# A nanobody against an HPr family phosphocarrier protein

The target was an HPr family phosphocarrier protein from Lentisphaerota, possibly a single domain of it. All structures and binding outcomes here were computed, and none came from an experiment.

Target sequence: MASKTVTIQNPHGIHVRPAMLIVKATQGYSGTITVCRPGETEINLNSALALMALALRLGDTVTVCVNGPDEKQKCNEISELIASKFDFPDT

Starting nanobody: QVQLVESGGGLVQAGGSLRLSCAASGIILSGVSVGWYRQAPGKERELVAGIASVDGARYYADSVKGRFTISRDNAKNTVYLQMNSLKPEDTAVYYCAALDEYPDLRTYWGQGTQVTVSS

Modelled complex:
């Protein structure tokens, strides 16, 4: 199992479009990918709805856990994506 | 063309109940993630409740757990939101959404239905 805690950097948080993009990146992975807020129950990162239910906003922290093949590399990949800026300045 | 039509909103006293309906055409709701969102004036739109396509799991915002129930009638291609023990802070425009996550990452929204809870 690999885990990493990241901070949300997207100005409008993890709304519908970022949530869908993040979950798409988990498709095809044979292991388990979960996320949680500190002190809260983990959710499986297999649905944009599950991710949106966390109501993650700019500055919130979330922990990504991965269990499976190449779990450290996959954990870093998903963590970086979650912490990316989806809302570009030219919006 | 995809169309989502919400109904069932209105004015209700605190403690009361409402049932929202979202009838879909042009898309099969059992094949996509569906949900209810709400937006109060000056606030961002937030997820209220949803049913995930991948496993049928249901999700609720913490503020509505135990009071609201989402359900789906696949034969009628309709999603419902049963809202019980309504509070003034539940006042918002409620939107139905269908999230077609695979393969095209498309989101479809209804026009919304107003829910107003008076104290």
């Amino acid at each position: 199992m690999a885990s990493k805690t990241v901070t949300i950097q997207n100005p409008h948080g993890i709304h519908v479009r970022p949530a869908m993009l993040i979950v798409k990146a988990t498709q095809g992975y044979s292991g388990t990918i979960t996320v949680c807020r500190p002190g809260e129950t983990e959710i499986n990162l297999n649905s944009a709805l599950a991710l949106m239910a966390l109501a993650l906003r700019l500055g919130d922290t979330v922990t990504v856990c991965v269990n499976g093949p190449d779990e450290k590399q996959k954990c870093n990949e998903i963590s970086e994506l979650i912490a990316s800026k989806f809302d570009f300045p030219d919006t | 063309q995809v169309q989502l039509v919400e109904s069932g909103g209105g004015l209700v006293q605190a403690g009361g109940s409402l049932r929202l309906s979202c009838a879909a055409s042009g898309i099969i709701l059992s094949g996509v993630s569906v949900g209810w969102y709400r937006q109060a004036p000056g606030k961002e739109r937030e997820l209220v409740a949803g049913i995930a396509s991948v496993d049928g799991a249901r999700y609720y915002a913490d503020s509505v757990k135990g009071r609201f129930t989402i359900s789906r009638d696949n034969a009628k291609n309709t999603v419902y939101l049963q809202m019980n023990s309504l509070k003034p802070e539940d006042t918002a425009v409620y939107y139905c959404a269908a999230l077609d996550e695979y393969p095209d990452l498309r989101t479809y929204w209804g026009q919304g239905t107003q829910v107003t809870v008076s104290s």

Residues are numbered sequentially along each chain, not by an antibody scheme.

The starting design lay against a largely hydrophobic, helical surface. Its framework residues Tyr37, Leu47 and Trp109 together covered target Val16, Leu49, Met52 and Ala53. Ser33 in CDR1 met target Leu49, while in CDR2, Val54 met target Asn46 and Tyr59 spanned target Leu49, Ala50 and Ala53. In CDR3, Leu99, Leu105 and Thr107 shared target Val16, Met20 and Lys24, and Glu101 hydrogen-bonded to the backbone of target Ala48.

Each step mutated the reference, meaning the best nanobody so far, and was compared with it.

## 1. p.Ser33Val/p.Ala52Gln

Placed in the reference, p.Ser33Val/p.Ala52Gln shifted predicted binding sharply downward. Binder Ser33 had rested against target Leu49, and Ala52 had grazed target Ser47 and Leu49. The variant could not be placed reliably, so crowding by the larger side chains was only an inference. The starting design remained the reference.

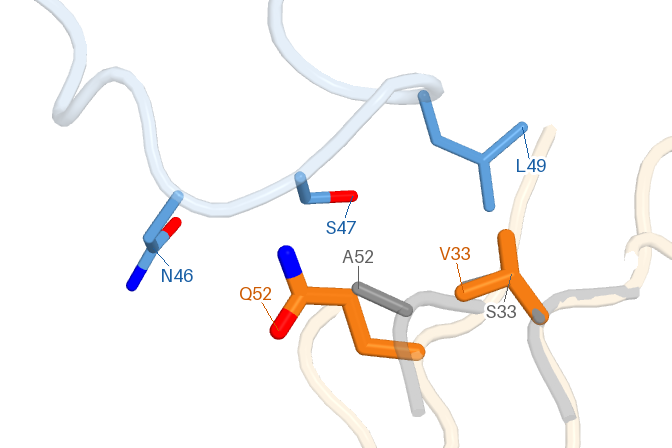
Mutations p.Ser33Val/p.Ala52Gln are overlaid on the earlier pose near target Asn46, Ser47 and Leu49, with old side chains gray, new ones orange and target residues blue. In every panel, a dashed line is a polar contact in that particular model; a bond that most other predictions lack is treated as absent in the text.

## 2. p.Gly50Glu/p.Leu99Val

Variant p.Gly50Glu/p.Leu99Val gave a large loss of predicted affinity and was dropped. Its binding mode was uncertain. Glutamate may have brought an unpaired charge beside target Leu49, which Gly50 had brushed, and valine had less reach than Leu99 toward target Val16 and Met20.

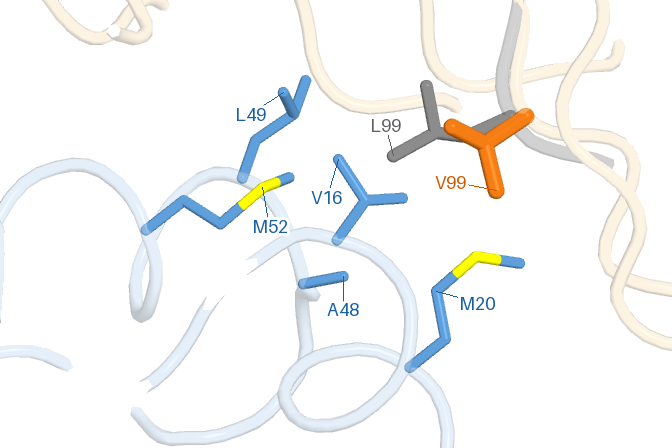
Mutation p.Leu99Val is laid onto the earlier pose beside target Val16, Met20, Leu49 and Met52.

## 3. p.Asp55Ser/p.Asp100Val

For p.Asp55Ser/p.Asp100Val, predicted binding moved in no clear direction, and the reference stood. Ser55 gave up the aspartate's faint contact with target Asn46, while Val100 skimmed target Met20 as Asp100 had. Binder Val54 and Tyr59 lost their packing against target Asn46 and Ala53, respectively. Neither acidic side chain seemed essential in this setting.

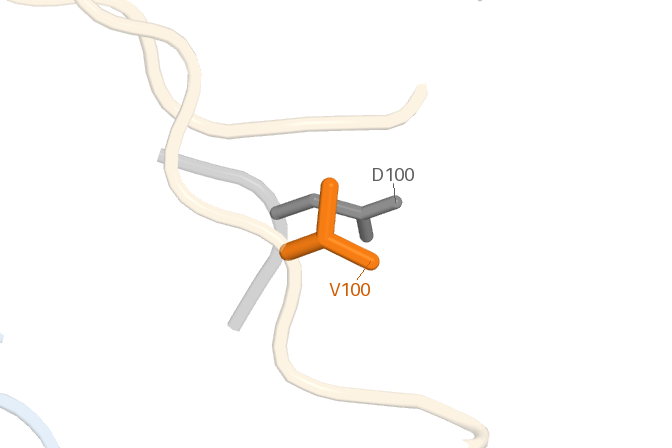
Mutation p.Asp100Val is shown with no target residue near enough to draw.

## 4. p.Ile51Asp/p.Asp55Glu

Binding after p.Ile51Asp/p.Asp55Glu was predicted to be far weaker, and the pair was discarded. The original CDR2 residues had only brushed target Leu49 and Asn46, and no dependable complex emerged. Position 51 usually faces a nanobody's core, so a charge there may have disturbed the fold.

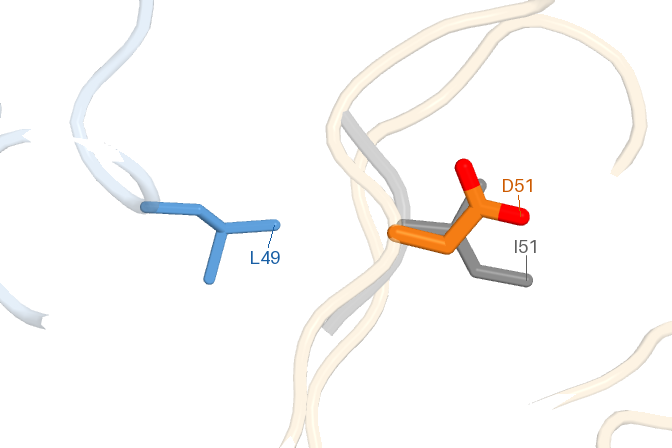
Mutation p.Ile51Asp is overlaid on the earlier pose near target Leu49.

## 5. p.Ser53Trp/p.Arg106Ala

The model reported impaired binding for p.Ser53Trp/p.Arg106Ala, which was set aside. Ser53 in CDR2 had no persistent partner, and Arg106 in CDR3 had only grazed target Met20. The variant's placement was unresolved, and these sparse contacts did not explain the decline.

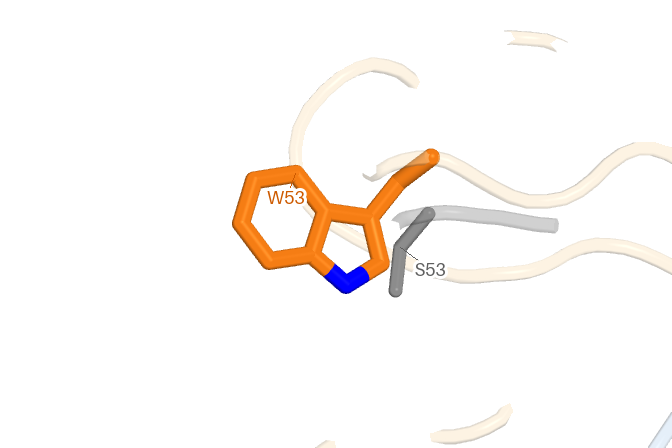
Mutation p.Ser53Trp is laid onto the earlier pose, with no target residue close enough to appear.

## 6. p.Gly50Val/p.Val54Asp

Introducing p.Gly50Val/p.Val54Asp shifted predicted binding very unfavorably, so the reference was retained. No trustworthy pose resulted. Valine added bulk near target Leu49, and aspartate replaced a nonpolar side chain that had leaned on target Asn46. Either could have been responsible.

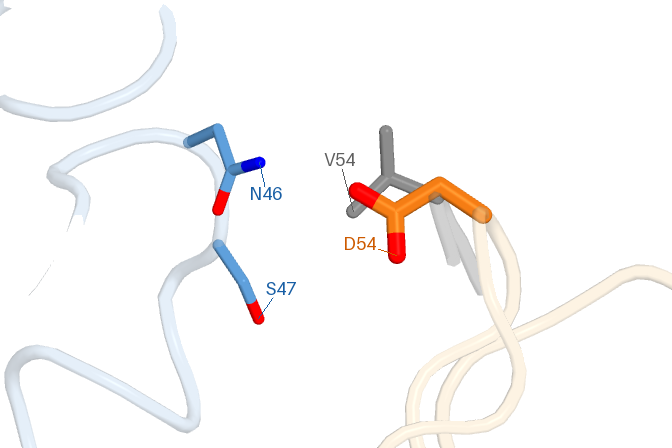
Mutation p.Val54Asp is superimposed on the earlier pose beside target Asn46 and Ser47.

## 7. p.Ser33Gly/p.Glu101Gln

Variant p.Ser33Gly/p.Glu101Gln suffered a large predicted affinity loss and was not kept. Its orientation remained uncertain. Glycine removed the side chain that had met target Leu49. Glutamine, being neutral, would probably accept a hydrogen bond from the backbone of target Ala48 less strongly than Glu101 had.

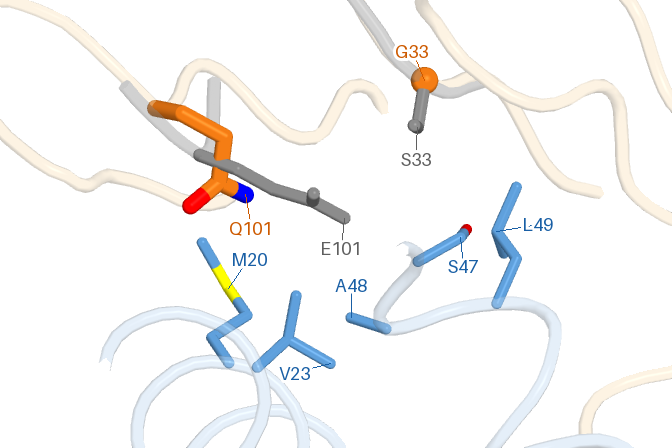
Mutations p.Ser33Gly/p.Glu101Gln are overlaid on the earlier pose near target Met20, Ser47, Ala48 and Leu49.

## 8. p.Ala52Gly/p.Arg106Trp

With p.Ala52Gly/p.Arg106Trp, the direction of predicted binding was steeply downward, and the reference was unchanged. Binder Ala52 had lightly touched target Ser47 and Leu49, and Arg106 target Met20. The variant had no reliable placement, and such faint contacts offered little explanation, although glycine might have loosened CDR2.

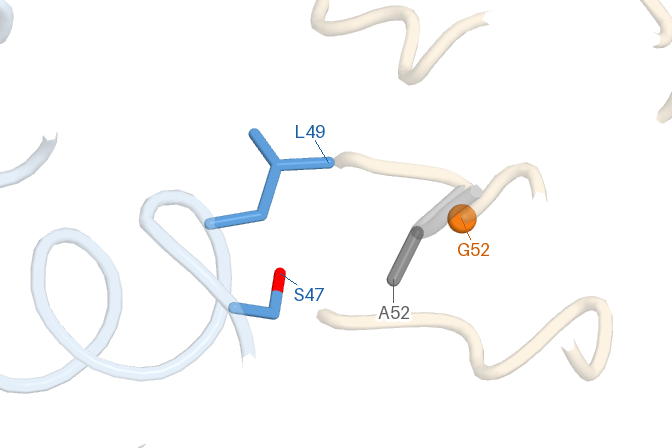
Mutation p.Ala52Gly is laid onto the earlier pose near target Ser47 and Leu49.

## 9. p.Asp100Glu/p.Leu105Tyr

Predicted binding after p.Asp100Glu/p.Leu105Tyr was stronger, and this variant became the reference. Tyr105 kept the leucine's contacts with target Met20 and Lys24, extended to target Val23 and Gln27, and hydrogen-bonded to Gln27. Binder Leu99 also gained target Leu49, while Glu100 still only skimmed target Met20.

A broad ring with a polar tip plausibly suited this place, where nonpolar surface ended at an amide. The two mutations were not separated, however.

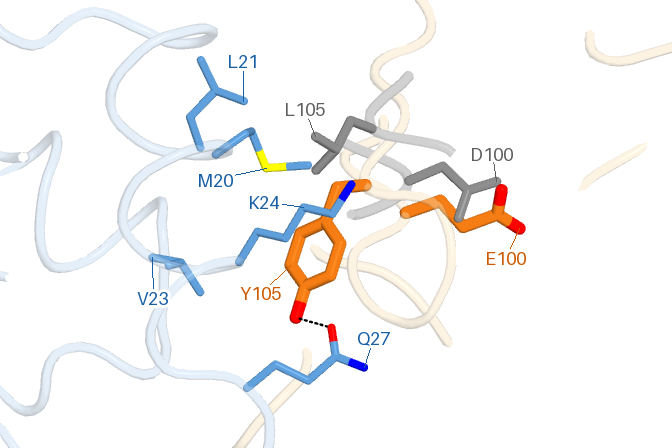
Mutations p.Asp100Glu/p.Leu105Tyr are shown with target Met20, Val23, Lys24 and Gln27.

## 10. p.Leu99Ile/p.Arg106Leu

The model returned greatly impaired binding for p.Leu99Ile/p.Arg106Leu, and neither mutation was kept. Ile99 retained target Met20 and Leu49 and added Val16, while Leu106 grazed target Met20 as arginine had. Elsewhere, binder Glu44 lost its packing against target His12, and Tyr105 against target Val23. Isoleucine's branching close to the backbone may have displaced CDR3, but the contacts hardly accounted for so large a fall.

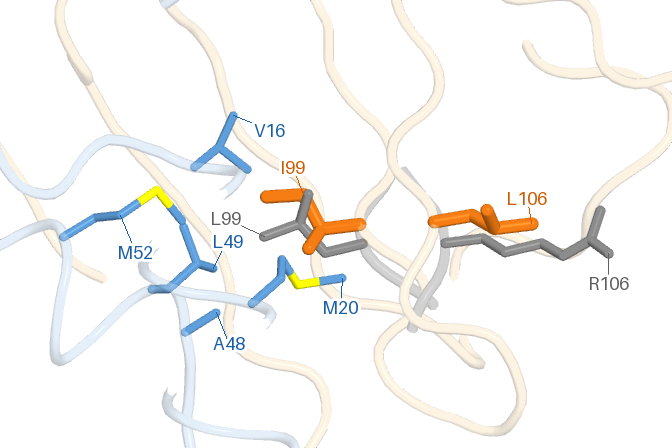
Mutations p.Leu99Ile/p.Arg106Leu are shown with target Val16, Met20, Leu49 and Met52.

## 11. p.Leu99Val/p.Tyr102Arg

In the reference, p.Leu99Val/p.Tyr102Arg moved predicted binding far downward and was rejected. The nanobody adopted a different pose. Position 99 left target Met20 and lay against target Leu49, Ala50 and Ala53. Where Tyr102 had brushed target Gln27, Arg102 formed a salt bridge with target Glu40 but approached the like charge of target Arg37. The ion pair apparently could not compensate for the original fit.

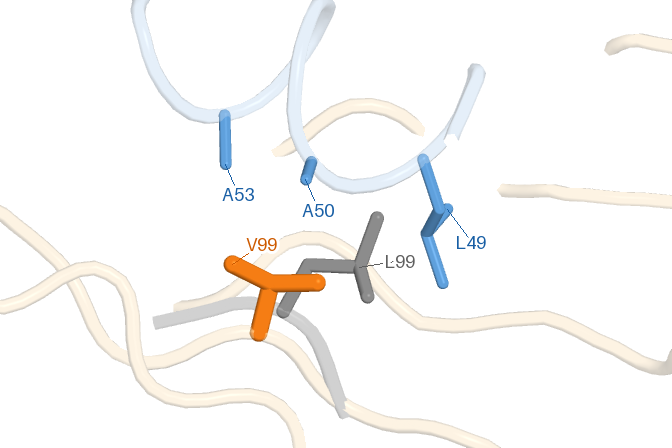
Mutation p.Leu99Val is shown near target Leu49, Ala50 and Ala53, with the old binder laid onto the new pose.

## 12. p.Gly50Pro/p.Tyr59Phe

Variant p.Gly50Pro/p.Tyr59Phe brought a heavy loss of predicted affinity and was abandoned. No convincing complex was obtained. Phenylalanine preserved the ring that had covered target Leu49, Ala50 and Ala53, lacking only the hydroxyl. Proline, in a strand beside target Leu49, seemed the more disruptive change, though neither was tested alone.

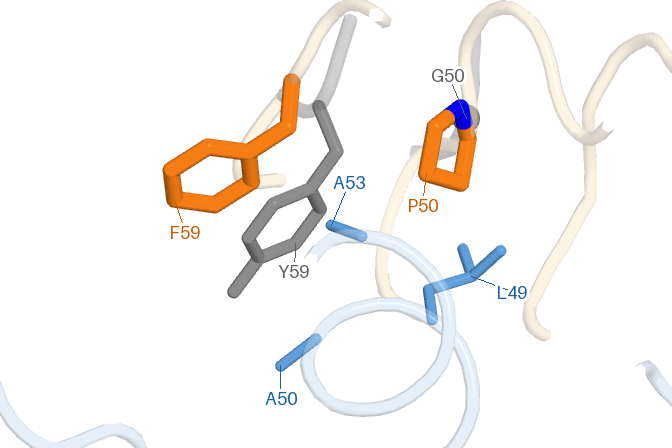
Mutations p.Gly50Pro/p.Tyr59Phe are overlaid on the earlier pose near target Leu49, Ala50 and Ala53.

## 13. p.Tyr59Gly/p.Tyr105Phe

For p.Tyr59Gly/p.Tyr105Phe, predicted binding ran strongly downward, leaving the reference in place. The pose was indeterminate. Glycine removed the whole ring from target Leu49, Ala50 and Ala53, and Phe105 lacked the hydroxyl for bonding to target Gln27. Both flanks of the interface may have suffered.

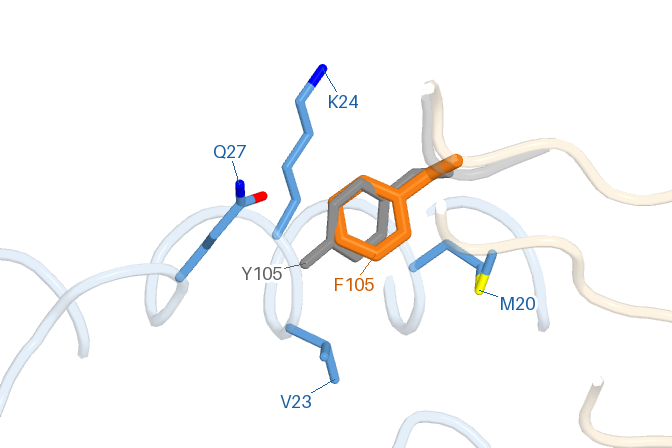
Mutation p.Tyr105Phe is laid onto the earlier pose beside target Met20, Val23, Lys24 and Gln27.

## 14. p.Ala52Val/p.Tyr105Glu

Binding after p.Ala52Val/p.Tyr105Glu was computed to be much weaker, and the pair was dropped. The variant could not be positioned with assurance. Glutamate might have paired with target Lys24, but offered no ring to cover target Met20 and Val23. Valine also enlarged position 52, near target Ser47 and Leu49.

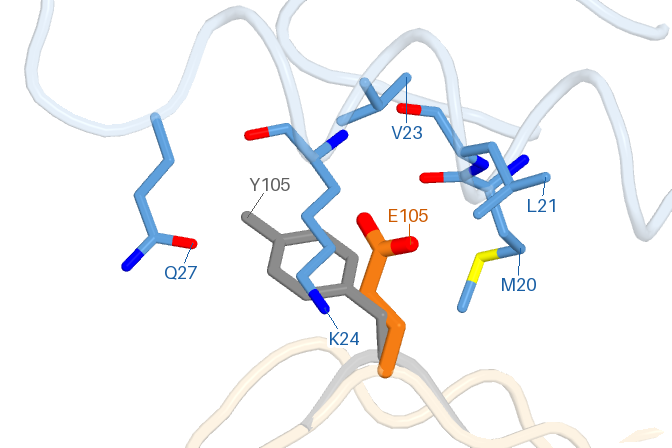
Mutation p.Tyr105Glu is superimposed on the earlier pose near target Met20, Val23, Lys24 and Gln27.

## 15. p.Gly50Asn/p.Val54Phe

The model gave severely impaired binding for p.Gly50Asn/p.Val54Phe, which was discarded. Its placement was unreliable. Binder Val54 had by now only brushed target Asn46. Acidic, branched, cyclic and amide replacements for Gly50 had all accompanied large losses, suggesting little room beside target Leu49, although each came with another mutation.

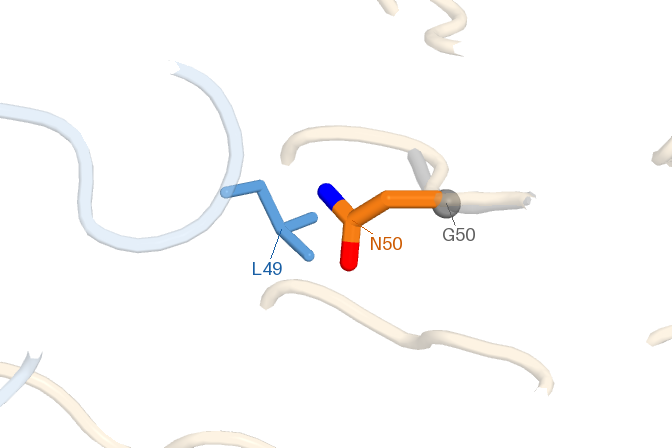
Mutation p.Gly50Asn is overlaid on the earlier pose beside target Leu49.

## 16. p.Pro103Thr/p.Thr107Ala

Placed in the reference, p.Pro103Thr/p.Thr107Ala shifted predicted binding favorably and was carried forward. Thr103 grazed target Gln27 as proline had, and Ala107 kept only a trace of the threonine's contact with target Val16. The new interaction lay elsewhere, in a hydrogen bond from the backbone of binder Tyr102 to target Gln27. Releasing the proline's constraint may have let CDR3 settle, though the alanine could also have contributed.

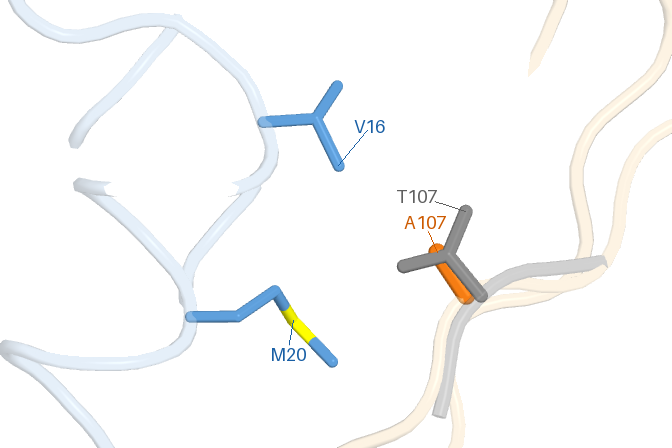
Mutation p.Thr107Ala is shown with target Val16 and Met20.

## 17. p.Ile51Trp/p.Leu99Glu

Variant p.Ile51Trp/p.Leu99Glu showed a large loss of predicted affinity and was not adopted. It had no dependable pose. Glutamate put a charge where leucine had met the nonpolar target Met20 and Leu49. Tryptophan may have overfilled position 51, which had only brushed target Leu49 and probably faced inward.

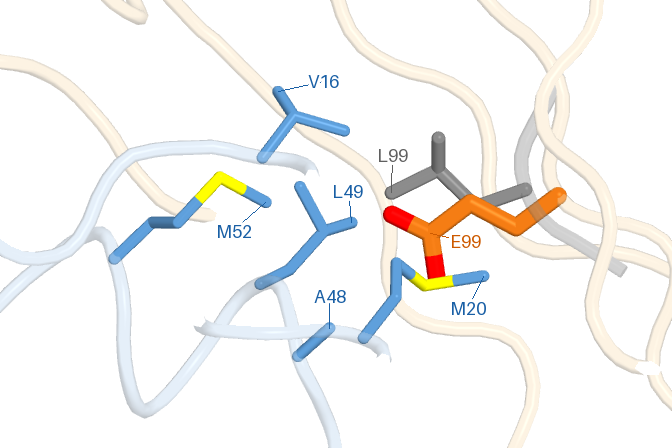
Mutation p.Leu99Glu is laid onto the earlier pose among target Val16, Met20, Leu49 and Met52.

## 18. p.Val34Ile/p.Asp104Thr

With p.Val34Ile/p.Asp104Thr, the direction of predicted binding was upward, and the variant became the reference. Binder Val34 and Asp104 had grazed target Leu49 and Lys24, respectively, but neither replacement held a lasting contact. Instead, binder Asp55 gained a hydrogen bond to target Asn46, and Glu101 both pressed against and hydrogen-bonded to target Ser47. Binder Leu99 lost its packing against target Leu49. The benefit was presumably indirect, through loop positioning.

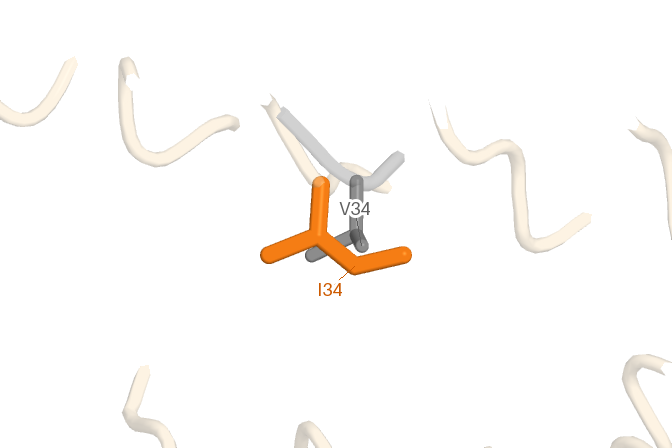
Mutation p.Val34Ile is shown with no target residue close enough to draw.

## The resulting design

The best design carried p.Val34Ile/p.Asp100Glu/p.Pro103Thr/p.Asp104Thr/p.Leu105Tyr/p.Thr107Ala. It was predicted to bind far better than the start, with a confidently modelled interface.

Final nanobody: QVQLVESGGGLVQAGGSLRLSCAASGIILSGVSIGWYRQAPGKERELVAGIASVDGARYYADSVKGRFTISRDNAKNTVYLQMNSLKPEDTAVYYCAALEEYTTYRAYWGQGTQVTVSS

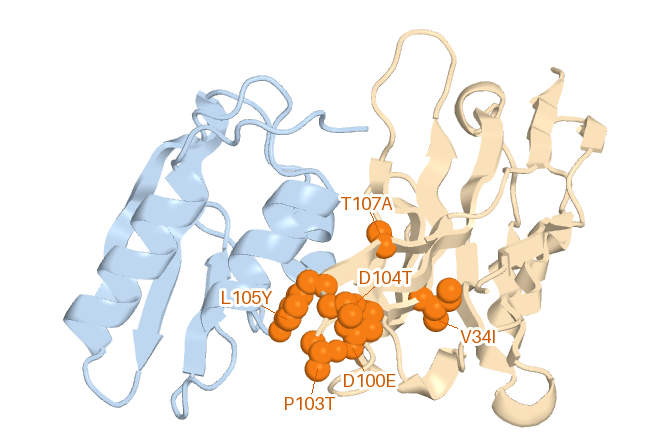
The whole final complex shows the target in pale blue and the binder in pale orange, with side chains that differ from the start as orange spheres.

## What the predictions favored

The predictions favored nonpolar and aromatic cover for target Val16, Met20, Leu49, Met52 and Ala53, supplied by binder Tyr37, Leu47, Tyr59, Leu99 and Trp109. Near target Leu49, they favored keeping binder Ser33, Gly50 and Ala52 small and unchanged.

Around this core, they favored hydrogen-bonding groups. Binder Tyr105 laid its ring along target Val23 and Lys24 and bonded to target Gln27, as did the Tyr102 backbone. Binder Glu101 engaged target Ser47 and the Ala48 backbone, Asp55 engaged target Asn46, and Glu44 engaged target His12.

The changes to avoid were any side chain at binder position 50, charge or bulk at 51, a β-branched or acidic residue at 99, and loss of either tyrosine at 59 or 105. Because mutations always came in pairs, these remained inferences. Predicted gains came mostly from adjusting CDR3 while leaving the hydrophobic center intact.